User: I have a modelled complex of a small helical binder on barstar, the inhibitor of the ribonuclease barnase, here from Nonomuraea. I want to learn what makes a design better against it.
Target, barstar (possibly one domain of it): MSLASYQIAGASPGDVIAKIARELSFPDYFGGNLDALYDCLTDLGWLPPGDHMLIWSGTSALAAADAESYARLAAVLTDAVAAGTGTNRRLSVIFWP
Starting binder, 81 residues: DEPDIKEIVEYIERVLEDLNPEEINSPPEEREELIDKIVRAVMKKFPGGIERSDVKPLVRKIFRAFIRSYREERRRRRRRR

Predicted structure:
Amino acid sequence: MSLASYQIAGASPGDVIAKIARELSFPDYFGGNLDALYDCLTDLGWLPPGDHMLIWSGTSALAAADAESYARLAAVLTDAVAAGTGTNRRLSVIFWP
Amino acid sequence: DEPDIKEIVEYIERVLEDLNPEEINSPPEEREELIDKIVRAVMKKFPGGIERSDVKPLVRKIFRAFIRSYREERRRRRRRR
């Protein structure tokens, strides 16, 4: 099965972004902001072909602690998933509370 | 007490690897029934600490990735003939 899954968690939006970058092996030029995150998530060219699933745990806690930052990050992930539809390196995201 | 999400994912993958070709090639209207069957198996395997409303989206996404992988492998075999 060509599915890779990645365990993502973090106490802050920045921790989650950093964890995503580490788990998906983002290039060294990654800027650490939401625009850079979107660009990397819609590329994924350094990863093997197939399905790549982010499993983001603890989303309820972050949403409760910082709803606005949670919503912005979730929207970036959702937009990146949609942009990758039909590509050979497909992103998907599970929000796990 | 709560199961690790990694354990749940591994179990779902094992269940999917045991599907026969007729299940894998189910028409769209029968896929939800198969997904629900897998969800029930997950809930039975991990009794307590997980909710069906959280498990079903997880099963559906893994199921769809599995079907894509299966179809891609079949296309490669056909092209080589």
How does the binder sit?

Expert: It lays two helices, the first and the fourth, across the target's strands. The middle of the site is greasy: binder I5 packs on target I55 and W96, I8 on W96, L58 on I94 and W96, and I62 on L3 and M53. K61 lies along V93 and I94, and D54 rests on W96 and P97. Towards the other end, A65 sits on L3 and D51, while E13 and F66 each pack on M1. The polar contacts gather there too: R68 forms a salt bridge with target D51 while lying against R90, a like charge; E72 pairs with R90; and S69 hydrogen-bonds to the backbone of S2. Both the structures and the verdicts below are computed, with binding judged from predicted interfaces and nothing measured.

User: Start with a loop. G48 has no steady contact with the target. Does the G to P at position 48 variant retain less affinity than the best design so far, which is still the starting one?

Expert: No, it is predicted to hold about the same, so the starting design stays. P48 doesn't touch the target either, which probably explains the small effect. L58 does pick up M53 and K61 picks up S92, without a clear gain.

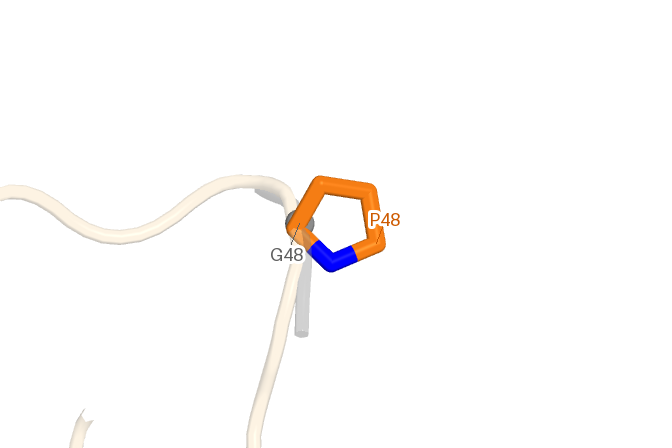
Binder position 48, G to P, with the old side chain gray and the new one orange; no target residue is close enough to be drawn. The close-ups each come from a single predicted structure, whose polar contacts are dashed; the description keeps to bonds found in a majority of the models.

User: Next, A to H at position 65, on helix 4, where the small A65 packs on the target's L3 and D51. Tighter, looser, or same binding?

Expert: Looser, by prediction, so A65 stays. H65 still packs on L3 and D51 and even adds a hydrogen bond to D51, but the salt bridge between binder E72 and target R90 disappears. The bulkier side chain may cost more here than its new bond returns.

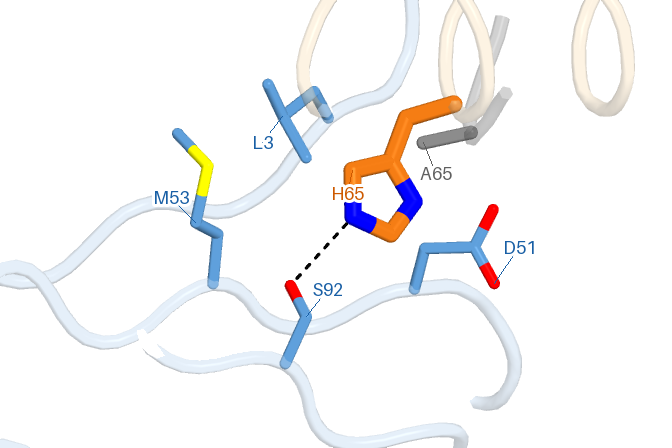
A to H at binder position 65, near target residues L3, D51, M53 and S92.

User: L58 packs on I94 and W96 from the middle of helix 4. Can I order L to Y at position 58 without worrying about losing binding?

Expert: No, binding is expected to drop sharply, and the starting design remains the best. The model can't place this variant reliably, so its contacts can't be read. A larger side chain with a polar hydroxyl may simply not suit this greasy spot.

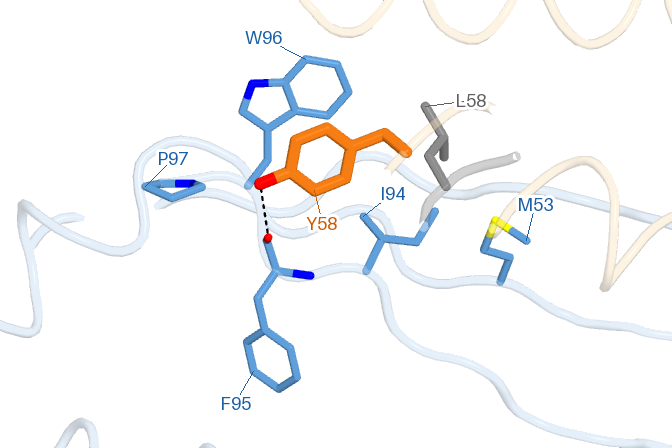
L to Y at binder position 58, near target residues M53, I94, F95, W96 and P97.

User: On helix 1, I5 packs on the target's I55 and W96. Does the I to P at position 5 variant retain less affinity than the best design so far?

Expert: No, it is predicted to hold more, and it becomes the best design so far. P5 keeps both I55 and W96. Elsewhere, L58 now reaches M53 and S69 packs on M1. Proline is still apolar, so it suits the patch, and the added contacts may account for the gain.

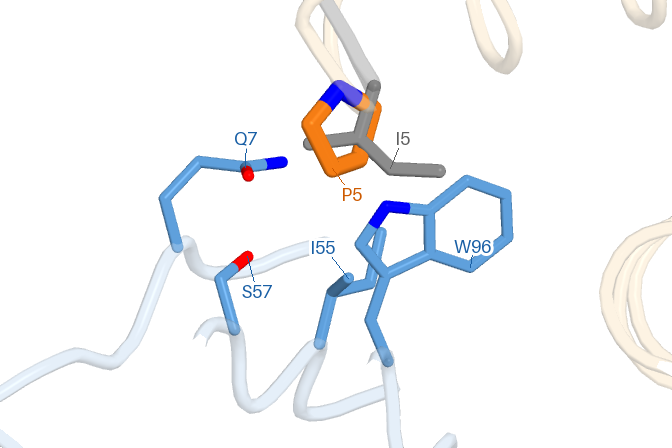
I to P at binder position 5, near target residues Q7, I55, S57 and W96.

User: With P5 in place, take D54, which rests on the target's W96 and P97. Give me a verdict on D to E at position 54: tighter, looser, or same?

Expert: Looser, according to the model, so D54 stays. E54 has no steady contact with the target, and L58 loses M53. New contacts from E13 to L3 and from I50 to W96 don't make up for it. The charge is unchanged, so the extra length is the likelier problem.

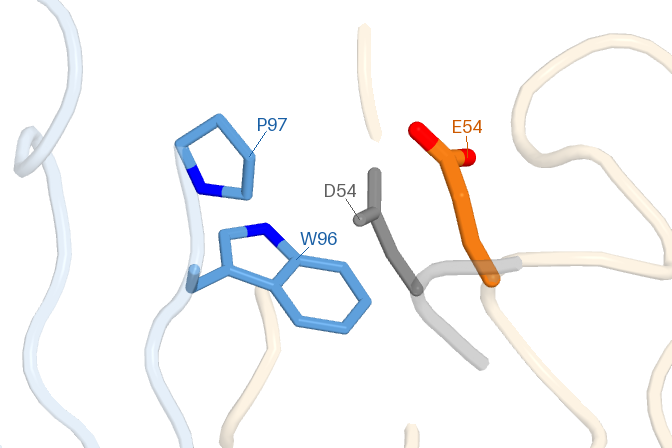
D to E at binder position 54, near target residues W96 and P97.

User: I62 packs on L3 and M53. Can I order I to H at position 62 without worrying about losing binding?

Expert: No, a large drop is predicted, and the P5 design is kept. H62 still touches L3 and M53, but L58 trades M53 for I55 and S69 lets go of M1. A plausible reason is that a polar ring is a poor match for two greasy neighbours.

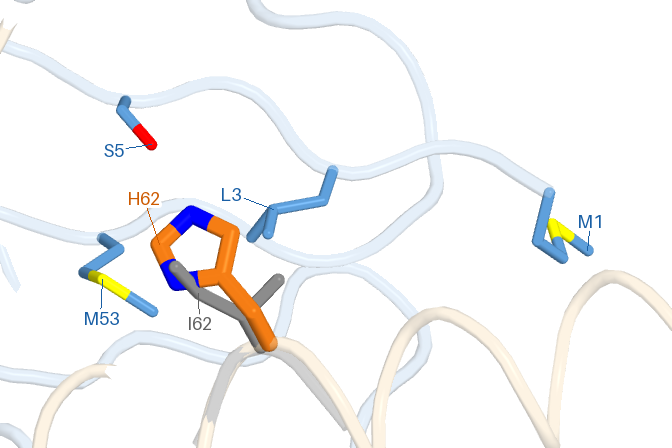
I to H at binder position 62, near target residues M1, L3, S5 and M53.

User: Back to position 5, where P5 now covers I55 and W96. Does the P to K variant retain less affinity than the best design so far?

Expert: Yes, far less by prediction, so P5 stays. The whole binder shifts. K5 packs on S57 and W96 and hydrogen-bonds to the backbone of P97, while K6 and V9 move onto Q7 and V9 also meets I55. In exchange, D54 loses W96 and P97, and L58 loses M53. A charged side chain probably sits badly on this apolar patch.

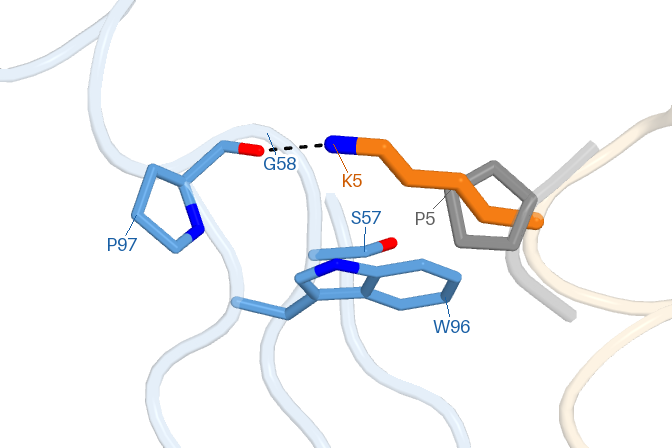
P to K at binder position 5, with the old binder laid onto the new pose, near target residues S57, G58, W96 and P97.

User: In the best design so far, L58 packs on M53, I94 and W96. What's the verdict on L to F at position 58: tighter, looser, or same?

Expert: Much looser, the predictions say, so L58 is kept. F58 holds I94 and W96 but loses M53, and S69 comes off M1. K6 gains a hydrogen bond to S5 and I50 packs on W96, to no overall benefit. F is apolar, so polarity can't be the trouble; its size and shape may be.

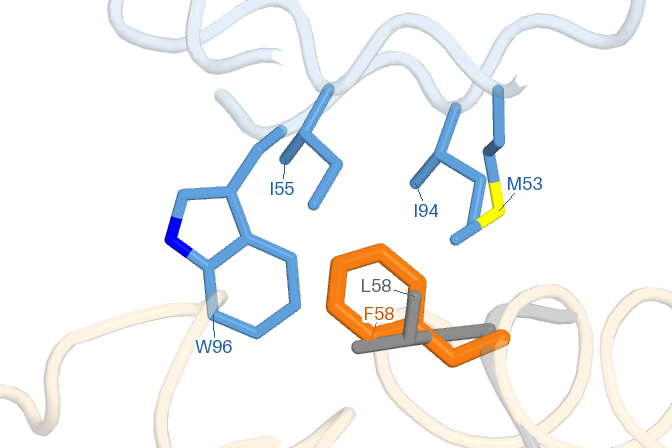
L to F at binder position 58, near target residues M53, I55, I94 and W96.

User: A65 is still on L3 and D51. Can I order A to D at position 65 without worrying about losing binding?

Expert: No, binding is expected to fall steeply, and A65 stays. The variant has no pose worth trusting, so there are no new contacts to report. The likely reason is charge: this substitution brings a second acid up to the target's D51.

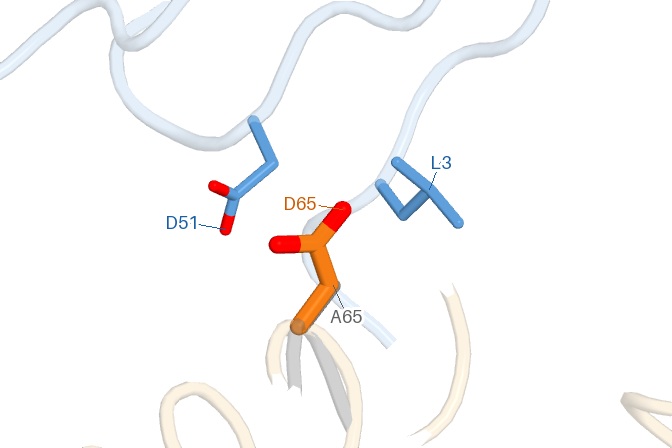
A to D at binder position 65, with the variant laid onto the earlier design's pose, near target residues L3 and D51.

User: K61 now packs on S92 and I94. Does the K to R at position 61 variant retain less affinity than the best design so far?

Expert: No, it is predicted to retain about the same, so K61 stays. R61 keeps S92 and I94 and adds M53. The positive charge is unchanged, which fits a neutral result, and the extra contact alone seems to buy little.

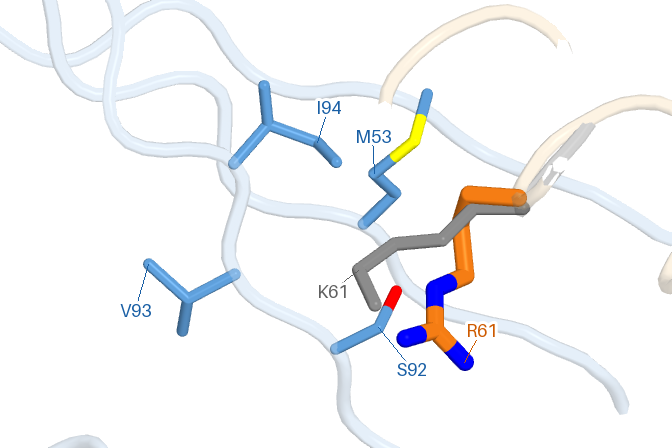
K to R at binder position 61, near target residues M53, S92, V93 and I94.

User: R68 bridges to the target's D51 and lies against R90. Tighter, looser, or same for R to T at position 68?

Expert: Looser, in the model's view, so R68 remains. T68 only grazes R90, and the salt bridge with D51 is gone. Losing that charge pairing probably outweighs any relief from removing a like charge beside R90.

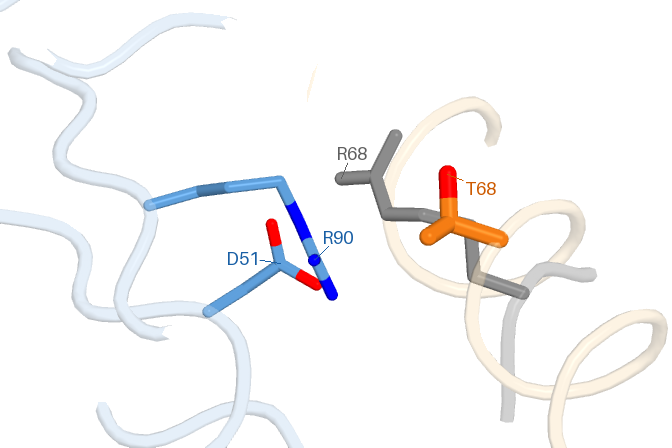
R to T at binder position 68, near target residues D51 and R90.

User: Position 58 again, with L58 on M53, I94 and W96. Can I order L to T without worrying about losing binding?

Expert: No, a large loss is predicted, and L58 stays. T58 keeps I94 and W96 but not M53. Around it, P5 loses I55, D54 loses W96 and K61 loses I94, though V9 gains I55 and K61 hydrogen-bonds to the backbone of V93. T is smaller and more polar, so it likely fills this greasy spot less well.

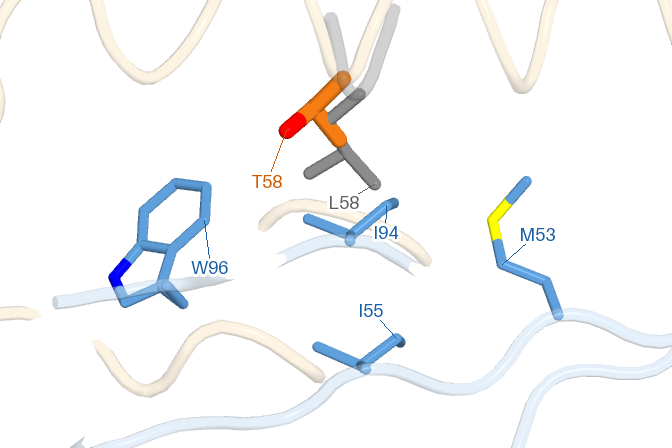
L to T at binder position 58, near target residues M53, I55, I94 and W96.

User: Then a closer relative of leucine. Does the L to I at position 58 variant retain less affinity than the best design so far, where L58 meets those same three residues?

Expert: Yes, far less by prediction, and L58 is kept once more. I58 touches I94 and W96 but again misses M53. P5 loses I55, and D54 loses both W96 and P97. K6 reaches Q7, V9 reaches I55, and K61 hydrogen-bonds to the backbone of V93. Size and greasiness barely change, so the branching of the side chain may matter.

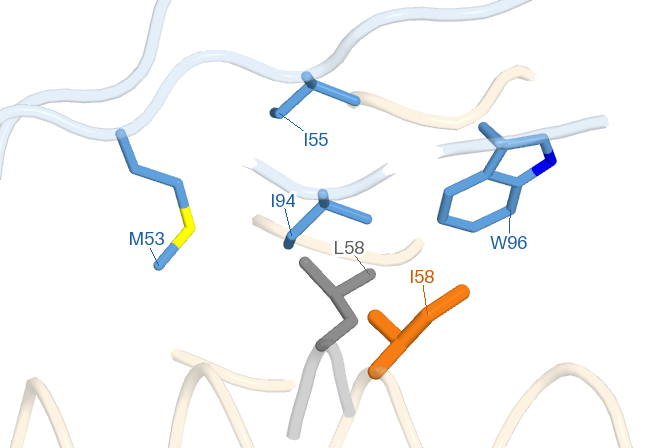
L to I at binder position 58, near target residues M53, I55, I94 and W96.

User: K6, on helix 1, only brushes the target's Q7. Verdict on K to Q at position 6: tighter, looser, or same?

Expert: About the same, as predicted, so K6 stays. Q6 brushes Q7 just as lightly. With so little contact before or after, losing the charge seems to matter little.

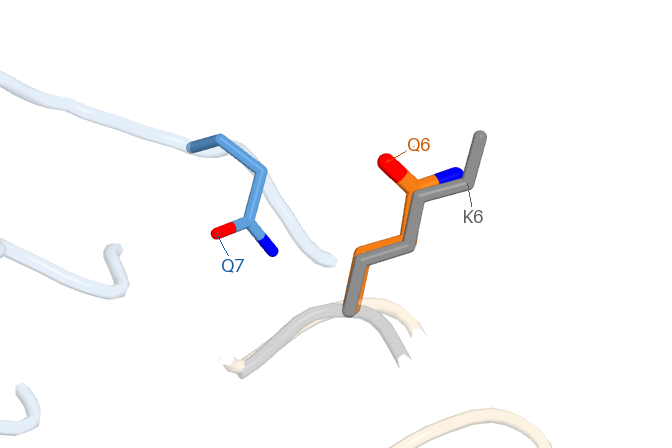
K to Q at binder position 6, near target residue Q7.

User: Can I order R to V at position 68 without worrying about losing binding, given R68's salt bridge with D51 and its contact with R90?

Expert: No, binding likely drops in the predictions, and R68 stays. V68 barely meets R90 and can't pair with D51, although I62 gains M1. As with T68, the missing salt bridge is the probable cause.

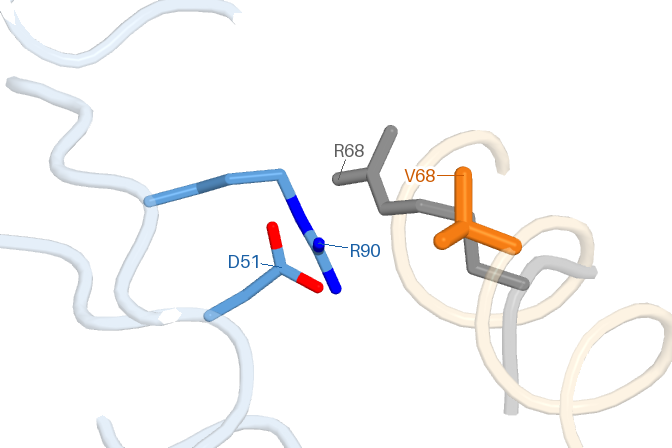
R to V at binder position 68, near target residues D51 and R90.

User: L16, further along helix 1, just touches M1. Does the L to I at position 16 variant retain less affinity than the best design so far?

Expert: Yes, it is predicted to retain less, so L16 stays. I16 makes the same light touch on M1. K6 gains Q7 while S69 loses M1, and these small changes don't clearly explain the drop.

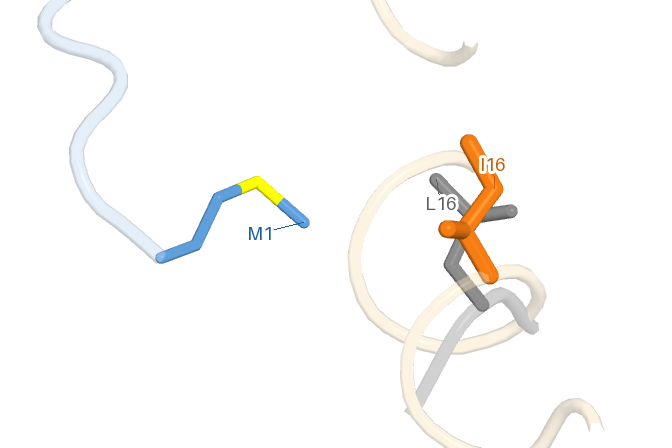
L to I at binder position 16, near target residue M1.

User: Position 61 once more, with K61 on S92 and I94. Give a verdict on K to V: tighter, looser, or same?

Expert: Much tighter, by prediction, and this variant becomes the best design so far. V61 packs on M53, S92 and I94, and P5 adds Q7. R61 also reached M53 without gaining, so the likelier reason is the swap of a charged chain for an apolar one beside M53 and I94.

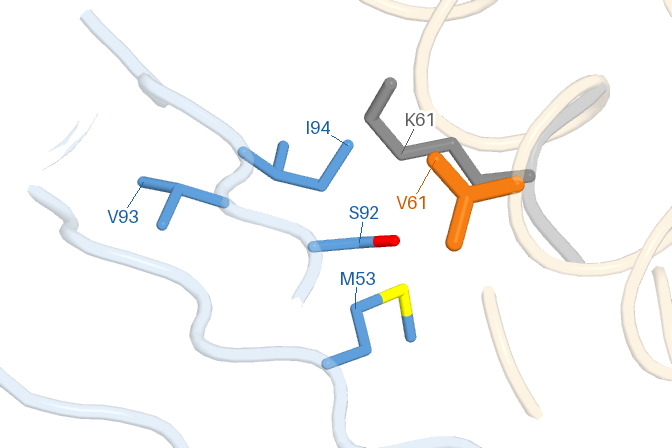
K to V at binder position 61, near target residues M53, S92, V93 and I94.

User: So where does that leave the design?

Expert: The overall best carries two substitutions, I to P at position 5 and K to V at position 61, and is predicted to bind far better than the starting design. Whether it really binds is unknown.
Final binder: DEPDPKEIVEYIERVLEDLNPEEINSPPEEREELIDKIVRAVMKKFPGGIERSDVKPLVRVIFRAFIRSYREERRRRRRRR

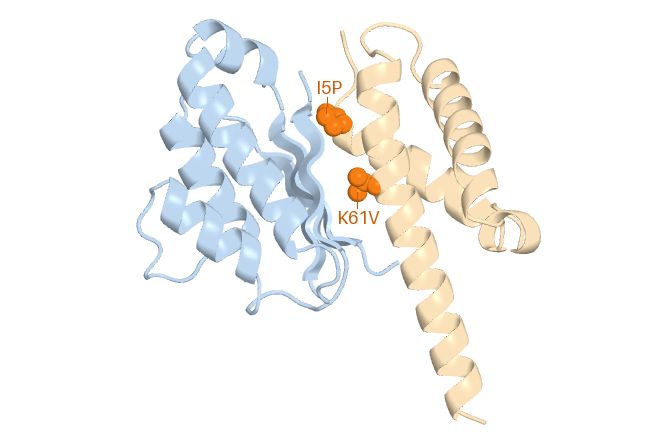
The whole final complex, with the target pale blue, the binder pale orange and the side chains that differ from the start as orange spheres.

User: What does this target want from a binder?

Expert: The predictions favor a greasy centre with charges kept to its edge. At position 58, keep L: Y, F, T and I all fall far behind, and none shows a dependable contact with the target's M53. At 62, I is favored over polar H. At 61, apolar V does much better than K, while R only matches K. At 5, P is favored over I, and K is strongly disfavored against I55 and W96.

At the edge, R68 should keep its charge for the target's D51, since both T and V weaken predicted binding. Position 65 favors small, neutral A; H is worse, and acidic D next to D51 is much worse. At 54, D is favored over the longer E beside W96 and P97. Positions 48 and 6 tolerate the one change tried at each, and L16 is best left alone, though the contacts don't say why. I8, E13, F66 and S69 also touch the target in the final model, but no substitution tests them, so their importance remains open.